# An antibody Fv against a Colletotrichum cyanovirin-N domain protein

A tryptophan on a strand stood out as the only aromatic residue in a site rich in glutamate, lysine and arginine. The site belonged to a cyanovirin-N domain-containing protein from the Colletotrichum acutatum species complex, and the binder was an antibody Fv.

Target sequence: MKLMTGIITAMIAFFATTSFAESEGGFMEPCKTVSLKEAFYKPCKECPRRAFYKVLAGCTALDGKPYDNELNLNLCLVNDHGKIQWRRRGGFDKSCEKCSLGKANKKKVEMTCYCADGVNKELRMNIIDLNKRIELRGNTIWCGEEMGIASTLK

Starting heavy and light variable domains: VH: EVQLVESGGGLVQPGGSLRLSCAASGFTVEDYSMHWVRQAPGKGLEWVARINAFIDTTRYADSVKGRFTISADTSKNTAYLQMNSLRAEDTAVYYCAKALGKEYHNVFGVWGQGTLVTVSS VL: DIQMTQSPSSLSASVGDRVTITCRASQDISVNGNKFLAWYQQKPGKAPKLLIYWASTLQSGVPSRFSGSGSGTDFTLTISSLQPEDFATYYCQQTLRAPLTFGQGTKVEIK

Backbone model:
Amino acid sequence: MKLMTGIITAMIAFFATTSFAESEGGFMEPCKTVSLKEAFYKPCKECPRRAFYKVLAGCTALDGKPYDNELNLNLCLVNDHGKIQWRRRGGFDKSCEKCSLGKANKKKVEMTCYCADGVNKELRMNIIDLNKRIELRGNTIWCGEEMGIASTLK
Amino acid sequence: EVQLVESGGGLVQPGGSLRLSCAASGFTVEDYSMHWVRQAPGKGLEWVARINAFIDTTRYADSVKGRFTISADTSKNTAYLQMNSLRAEDTAVYYCAKALGKEYHNVFGVWGQGTLVTVSS
Amino acid sequence: DIQMTQSPSSLSASVGDRVTITCRASQDISVNGNKFLAWYQQKPGKAPKLLIYWASTLQSGVPSRFSGSGSGTDFTLTISSLQPEDFATYYCQQTLRAPLTFGQGTKVEIK
């Protein structure tokens, strides 16, 4: 237990807590062909379709072998009043849209999204460097304590 | 011939400050995660801080967060640990360590010989 | 945070003995077969030296009498035939994520 039990302290624990600051970043060095994929699901039968965003990357693991990786960004980003921040299971896609990757190199990969800051219809532009907190551990990319999915290349 | 040479240790009073240096040779400091690990007299190893200068990220142990700052100067190929608000429990030998490889961020492949910091009134 | 617990705290053994040191993580530190554990040797007055990483991969220059095994939360360092130069303290470390944490150490004394 990290002193913040999810059941009894969930309301006060969602903020920019220190629990997310556990990953190093740096996945852009071992990983190539990095892209962002918009996927969709319905949270209930009568609910509107919701987007979520996955990072896709081909990564060379510590064993020298290539692995296809994907990571659901809802596991590690939150929209906090119109500003994207790193937070475990933050669900940022609930109120952010039109996400795309911009400038990318071994040092950074910036994602731009437009995020609501409340009940207003106005969206705030956000730029966040995914390379700050997504890292390759073994054959799989992680953000904080959340693990992506890795599979072998054919 | 990868080498790490720490310096800057010494005797300091509680509340004081010191800056430790870790001069690196045989590799470029920007390319590998650099760490500080300390060992109190007669005690075990405690990780203190990590910097990845390539992507400009840092991490700290809770015991030093807010008081210590890790940094790197790529032009001098040197990592630093700025220690402020020092306490008696910060007394230790401080080792600088280089990550084993670019993808082995958390494995300490090369260590310096350490520099002693004594915090005593 | 991931706590690391070593056993025993110390041991005495004769040259030629097989020595086993165990290390337990408070959480699973294996991911898709990758085992995020390293072992270090530290002699008195010296810096630690990497022996093993990924639980079982021997660092270059380390004698083959050292071996590592384990998965999940339970890991073992074995010295198959103890030599006089193996008198040291041994530490395990989880390498999965910060804060990086070490076991409390195992002092190996030679009779």

Every structure and every effect on binding was computed rather than measured. Numbering ran sequentially along each chain, without an antibody numbering scheme, and residues labelled heavy or light belonged to the binder. A script chose each edit and applied it to the parent, meaning the best design at that point.

## Heavy CDR-H2 and CDR-H3

Introduced into CDR-H2, heavy p.Phe54Tyr gave a lower predicted affinity. The edit added a hydroxyl to the aromatic ring. Neither the starting design nor the variant could be placed reliably on the target, so no contact could explain the loss. The starting design remained the parent.

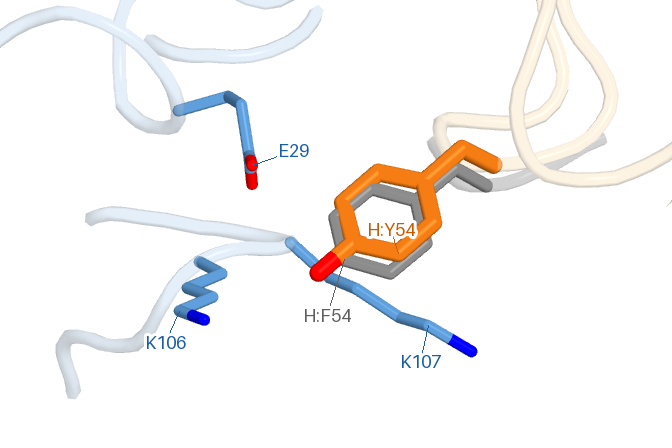
Heavy p.Phe54Tyr, with the old side chain in gray, the new one in orange, and target Glu29, Lys106 and Lys107 in blue. Throughout, dashed lines are the polar contacts of just the one model drawn; the description keeps to bonds found in a majority of the models.

With the parent as the baseline, heavy p.Arg59Lys lowered the computed affinity for the target. This CDR-H2 edit kept the positive charge while exchanging a guanidinium group for an amine. The binding geometry was again uncertain both before and after, leaving the cause unknown, and arginine was retained.

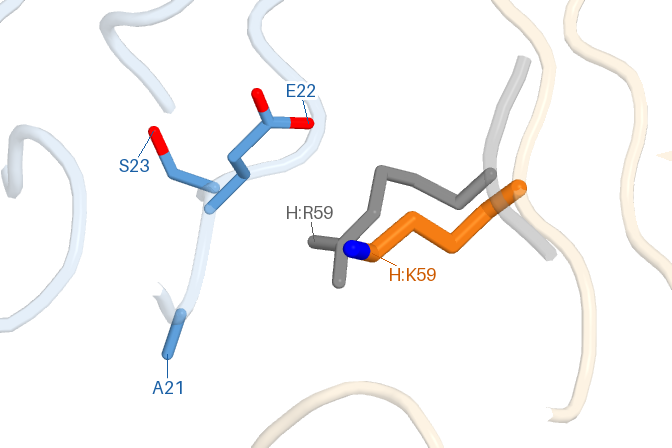
Heavy p.Arg59Lys, shown with target Ala21, Glu22 and Ser23.

Predicted binding after heavy p.Asn106Arg, in CDR-H3, was stronger. With asparagine the complex had been poorly defined, whereas the variant settled into a credible arrangement. The arginine lay against target Glu24 and formed salt bridges with both that loop residue and target Glu135 on a strand. Its long, positively charged side chain probably suited these acids well enough to offset the nearby like charge of target Arg137. This variant became the parent.

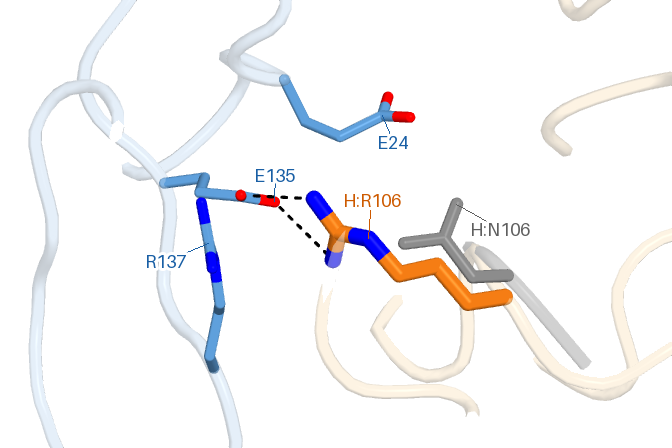
Heavy p.Asn106Arg, shown with target Glu24, Glu135 and Arg137.

Per the model, heavy p.Phe54Leu probably left recognition of the target intact. Phenylalanine had rested against target Lys106 and Lys107, while leucine reached only the latter. The hydrocarbon part of a lysine can accommodate either side chain, so the ring appeared dispensable in this parent. The edit was not carried forward.

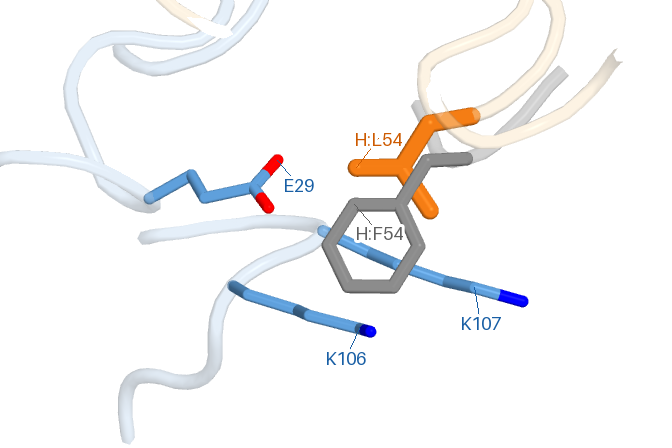
Heavy p.Phe54Leu, shown with target Glu29, Lys106 and Lys107.

## The acidic patch around target Glu24

When heavy p.Arg50Trp was introduced into the parent, modelled binding was essentially unchanged. The CDR-H2 arginine had leaned on target Glu24 and formed a salt bridge with it. Tryptophan kept the close contact and supplied a hydrogen bond instead, suggesting that a large neutral donor could stand in for the charge here. The parent kept its arginine.

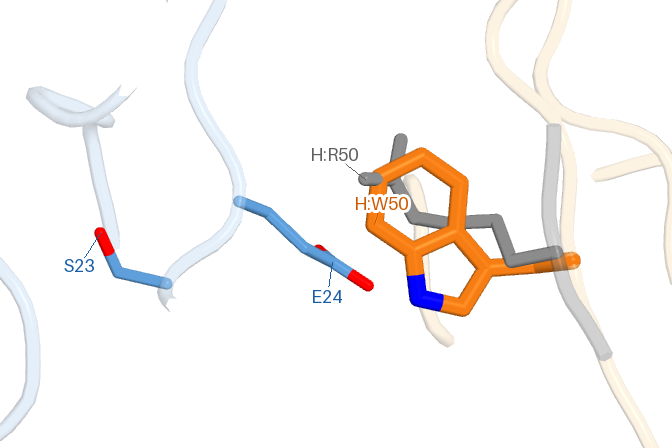
Heavy p.Arg50Trp, shown with target Ser23 and Glu24.

Placed in CDR-L3, light p.Ala98Ser gave an improved predicted affinity. Alanine had made no consistent contact, and serine only grazed target Glu22 and Glu24. Next door, however, light Arg97 came to lie against target Trp142. The small polar side chain may have helped by settling the loop and its neighbour, since its own contacts explained little. The edit was carried forward.

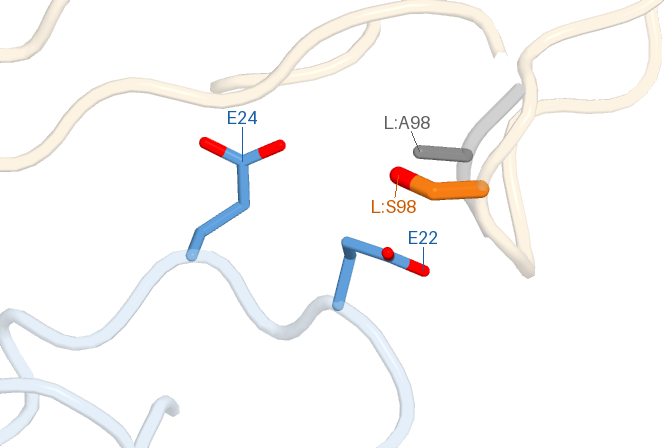
Light p.Ala98Ser, shown with target Glu22 and Glu24.

Relative to this new parent, heavy p.Arg106Tyr lowered the expected affinity. Arginine had fitted against target Glu24 and Arg137, with salt bridges to target Glu24 and Glu135. Tyrosine touched both acids and hydrogen-bonded to target Glu135, but offered no countercharge. Heavy Arg59 also lost its packing against target Arg133, as did light Arg97 against target Trp142. A neutral donor thus seemed a poor substitute for the charge at this position, and the variant was dropped.

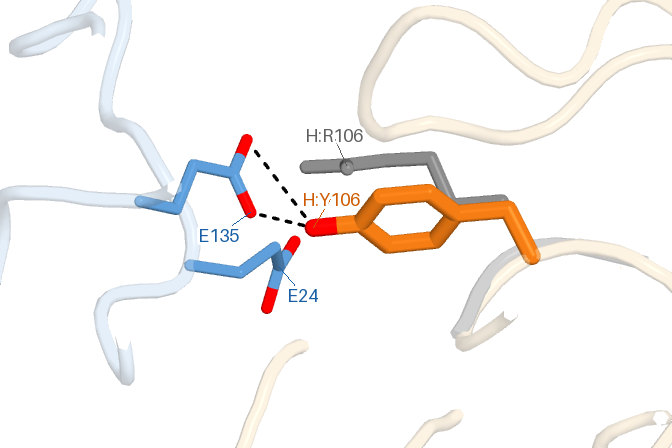
Heavy p.Arg106Tyr, with the old binder laid onto the new pose and target Glu24 and Glu135 drawn.

Computed binding after light p.Ser98His was about the same. Where serine had only brushed the acidic loop, histidine sat against target Glu24 and hydrogen-bonded to it. Meanwhile, heavy Arg59 shifted its hydrogen bond from the backbone of target Ser23 to that of target Glu22, and lost both its packing and its like-charge encounter with target Arg133. These gains and losses may have cancelled, and serine stayed.

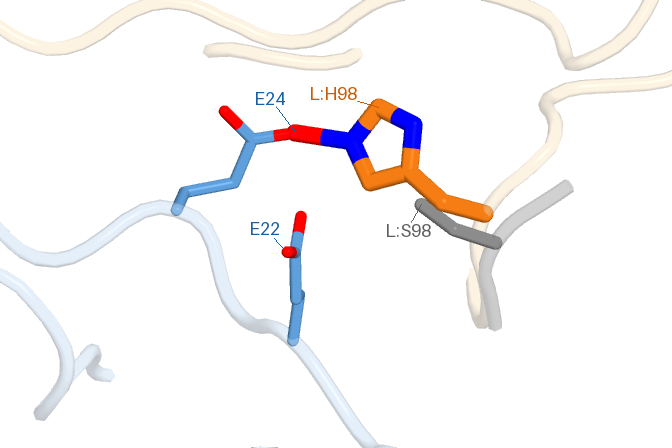
Light p.Ser98His, shown with target Glu22 and Glu24.

## Light CDR-L1 and the loop at target Gly138

According to the model, light p.Phe36Tyr probably impaired recognition of the target. The CDR-L1 phenylalanine had covered target Arg137 and Gly138. Tyrosine gave up that packing and made a hydrogen bond to the glycine backbone. Accommodating the hydroxyl may have displaced the ring from a more useful fit, as glycine leaves the backbone open to close approach. Phenylalanine was retained.

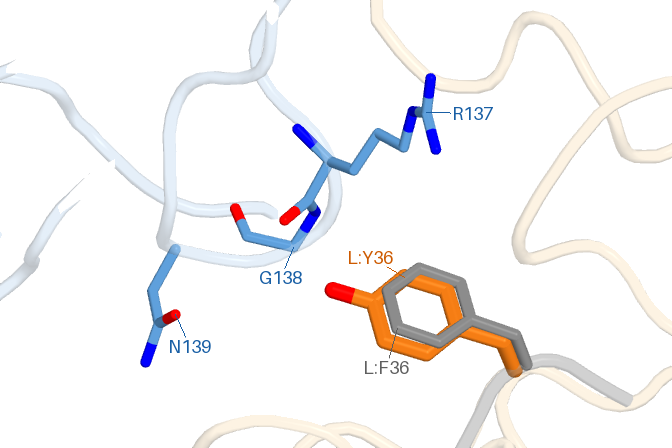
Light p.Phe36Tyr, shown with target Arg137, Gly138 and Asn139.

When light p.Asn34Ser was introduced, predicted binding stayed essentially where it was. Asparagine had nestled against target Gly138 and hydrogen-bonded to target Asn139, whereas the shorter serine scarcely reached either. Elsewhere, heavy Tyr104 lost a hydrogen bond to the backbone of target Leu62, and heavy Glu103 no longer sat near the like charge of target Glu29. Either the lost contacts mattered little or the eased repulsion compensated. The parent was unchanged.

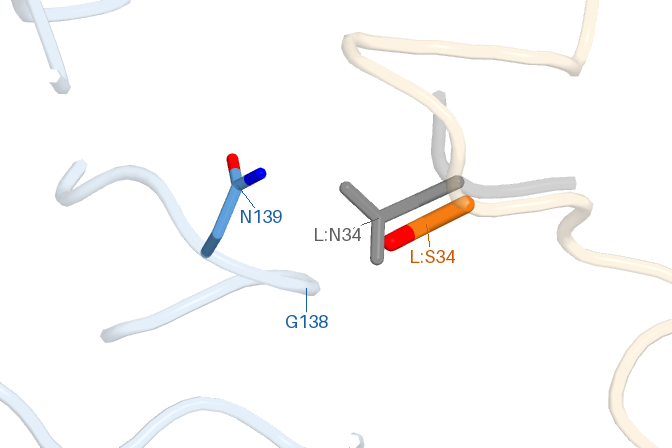
Light p.Asn34Ser, shown with target Gly138 and Asn139.

## Heavy CDR-H3 and CDR-H1

Introduced into CDR-H3, heavy p.Glu103Ile gave a higher modelled affinity. Glutamate had touched target Pro30 while holding its negative charge close to target Glu29. Isoleucine fitted against target Glu29, Pro30 and Leu62. Both the removal of repulsion and the broader nonpolar contact plausibly helped, although this variant could not separate them. The gain came despite the loss of the heavy Tyr104 hydrogen bond to the target Leu62 backbone and the heavy Arg106 salt bridge to target Glu24. This variant became the parent.

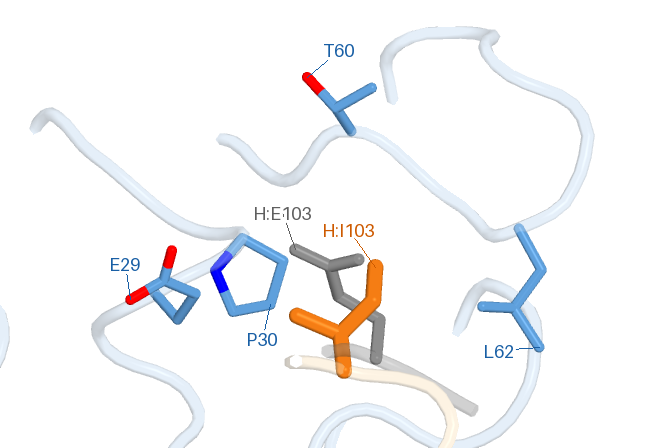
Heavy p.Glu103Ile, shown with target Glu29, Pro30, Thr60 and Leu62.

Compared with that parent, heavy p.Glu30Asp kept predicted affinity at baseline. The CDR-H1 glutamate had formed a salt bridge with target Lys107, but aspartate, shorter by a methylene, held no lasting contact. The bridge apparently contributed little, as often happens when water competes for charged groups. The edit was not kept.

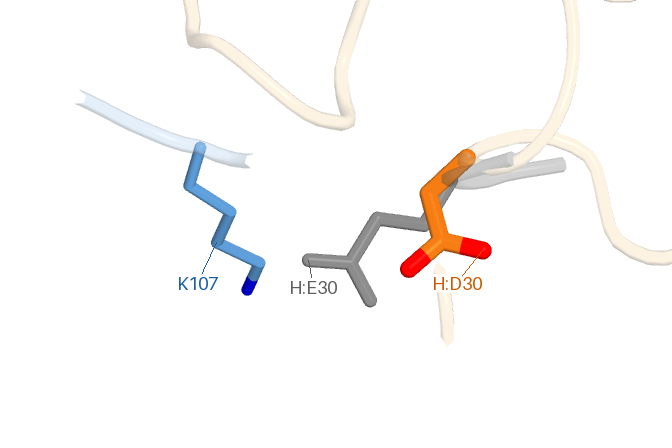
Heavy p.Glu30Asp, shown with target Lys107.

Expected binding after heavy p.Ser33Val, also in CDR-H1, was much the same. Serine had made only glancing contact with target Glu24, and valine found no stable partner. Heavy Arg59 gained a hydrogen bond to the backbone of target Glu22 without evident benefit. The edited position seemed peripheral, and serine remained.

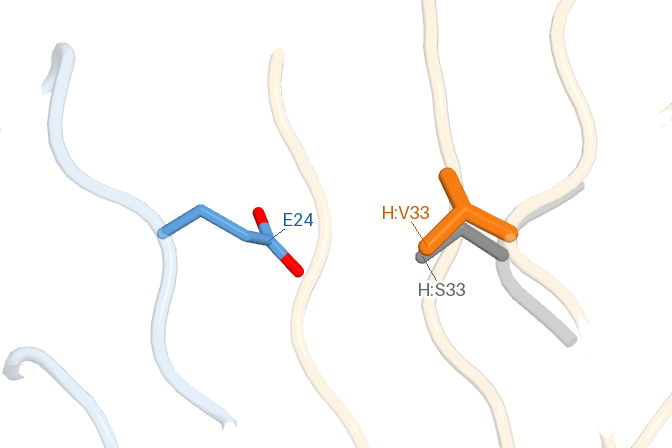
Heavy p.Ser33Val, shown with target Glu24.

Per the model, heavy p.Arg106Leu probably impaired recognition. In this parent, arginine had formed a salt bridge with target Glu135 while lying near target Arg137, whereas leucine simply rested on target Glu24. Light Ser98 gained a hydrogen bond to target Glu24, but light Asn32 and Asn34 lost theirs to target Asn139, and light Arg97 came away from target Trp142. Together with the tyrosine variant, this suggested that the bridge to target Glu135 helped hold the wider interface in place. Arginine was kept.

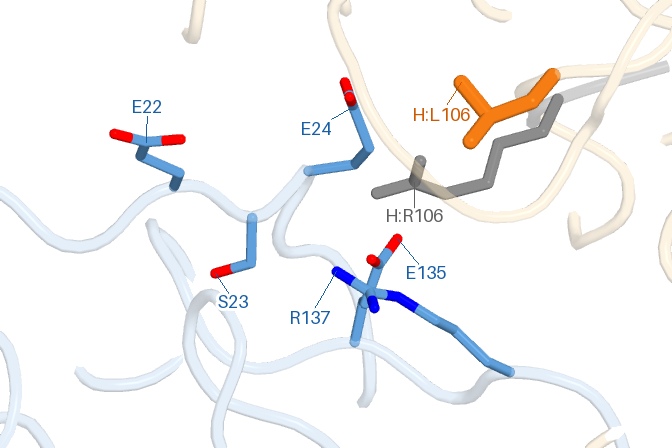
Heavy p.Arg106Leu, shown with target Glu22, Ser23, Glu24, Glu135 and Arg137.

When heavy p.Glu30Arg was introduced into the parent, computed binding was essentially unchanged. Reversing the charge removed the salt bridge to target Lys107, and arginine made no persistent contact in its place. Heavy Arg59 picked up a hydrogen bond to the backbone of target Ala21. Like the aspartate variant, this one pointed to a tolerant position, and it was not adopted.

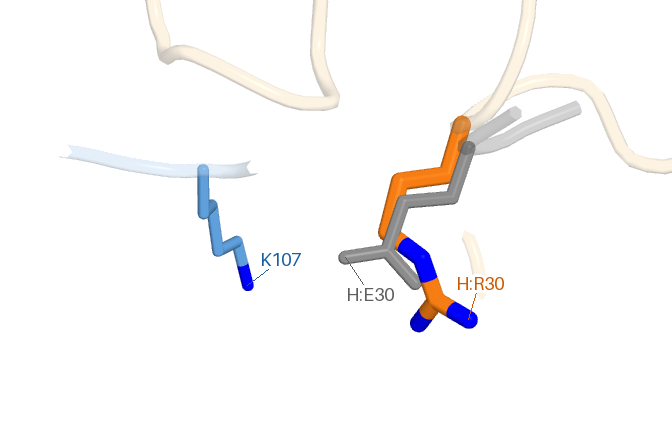
Heavy p.Glu30Arg, shown with target Lys107.

## The light chain at target Arg137

Placed in CDR-L1, light p.Phe36Val gave a reduced predicted affinity. Phenylalanine had lain across target Arg137 and Gly138, but the smaller valine only skimmed the glycine. Light Trp54 gained contacts with target Ala61, Asp63 and Gly138, heavy His105 lost its contact with target Glu24, and light Arg97 was no longer near the like charge of target Arg137. Valine and tyrosine had both lost the original ring's packing, making that the likeliest shared cause. The edit was discarded.

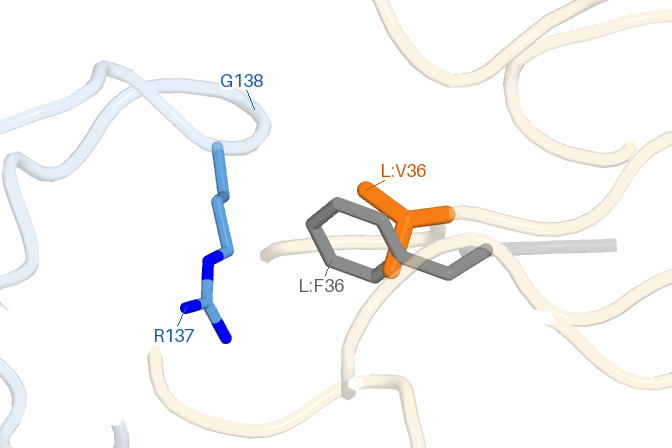
Light p.Phe36Val, shown with target Arg137 and Gly138.

## The whole interface

The best design carried heavy p.Glu103Ile + heavy p.Asn106Arg + light p.Ala98Ser. It was predicted to bind far better than the starting design, although confidence in its modelled interface was only moderate.

Final sequences: VH: EVQLVESGGGLVQPGGSLRLSCAASGFTVEDYSMHWVRQAPGKGLEWVARINAFIDTTRYADSVKGRFTISADTSKNTAYLQMNSLRAEDTAVYYCAKALGKIYHRVFGVWGQGTLVTVSS VL: DIQMTQSPSSLSASVGDRVTITCRASQDISVNGNKFLAWYQQKPGKAPKLLIYWASTLQSGVPSRFSGSGSGTDFTLTISSLQPEDFATYYCQQTLRSPLTFGQGTKVEIK

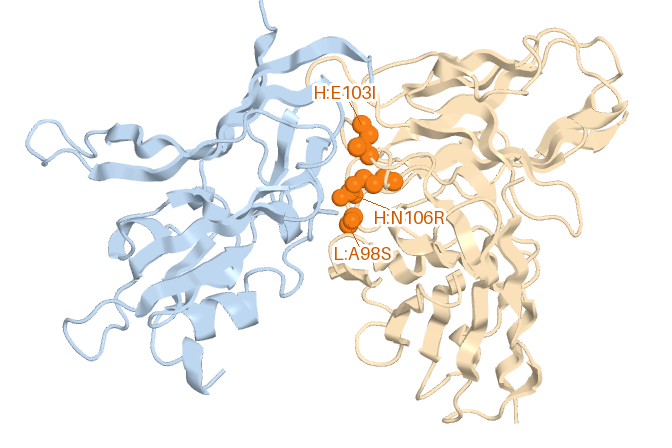
The final complex, with the target in pale blue, the binder in pale orange, and side chains that differed from the start as orange spheres.

The predictions favored a long, positively charged side chain at heavy 106, where arginine paired with target Glu135, and a nonpolar one at heavy 103, where isoleucine met target Glu29, Pro30 and Leu62. On the light chain, they favored phenylalanine at 36, over target Arg137 and Gly138, and a polar residue at 98, where serine improved on alanine and histidine did about as well. The adjacent light Arg97 contacted target Trp142 and formed a salt bridge with target Glu145, but was never itself edited.

Modelled binding tolerated the individual edits tried at heavy 30, 33 and 50 and light 34, as well as leucine at heavy 54. Tyrosine at heavy 54 and lysine at heavy 59 were disfavored, though only in a poorly defined complex. Above all, the predictions argued against placing an acid at heavy 103 beside target Glu29, removing the charge at heavy 106, or trading the ring packing of light Phe36 for a hydrogen bond or a smaller side chain.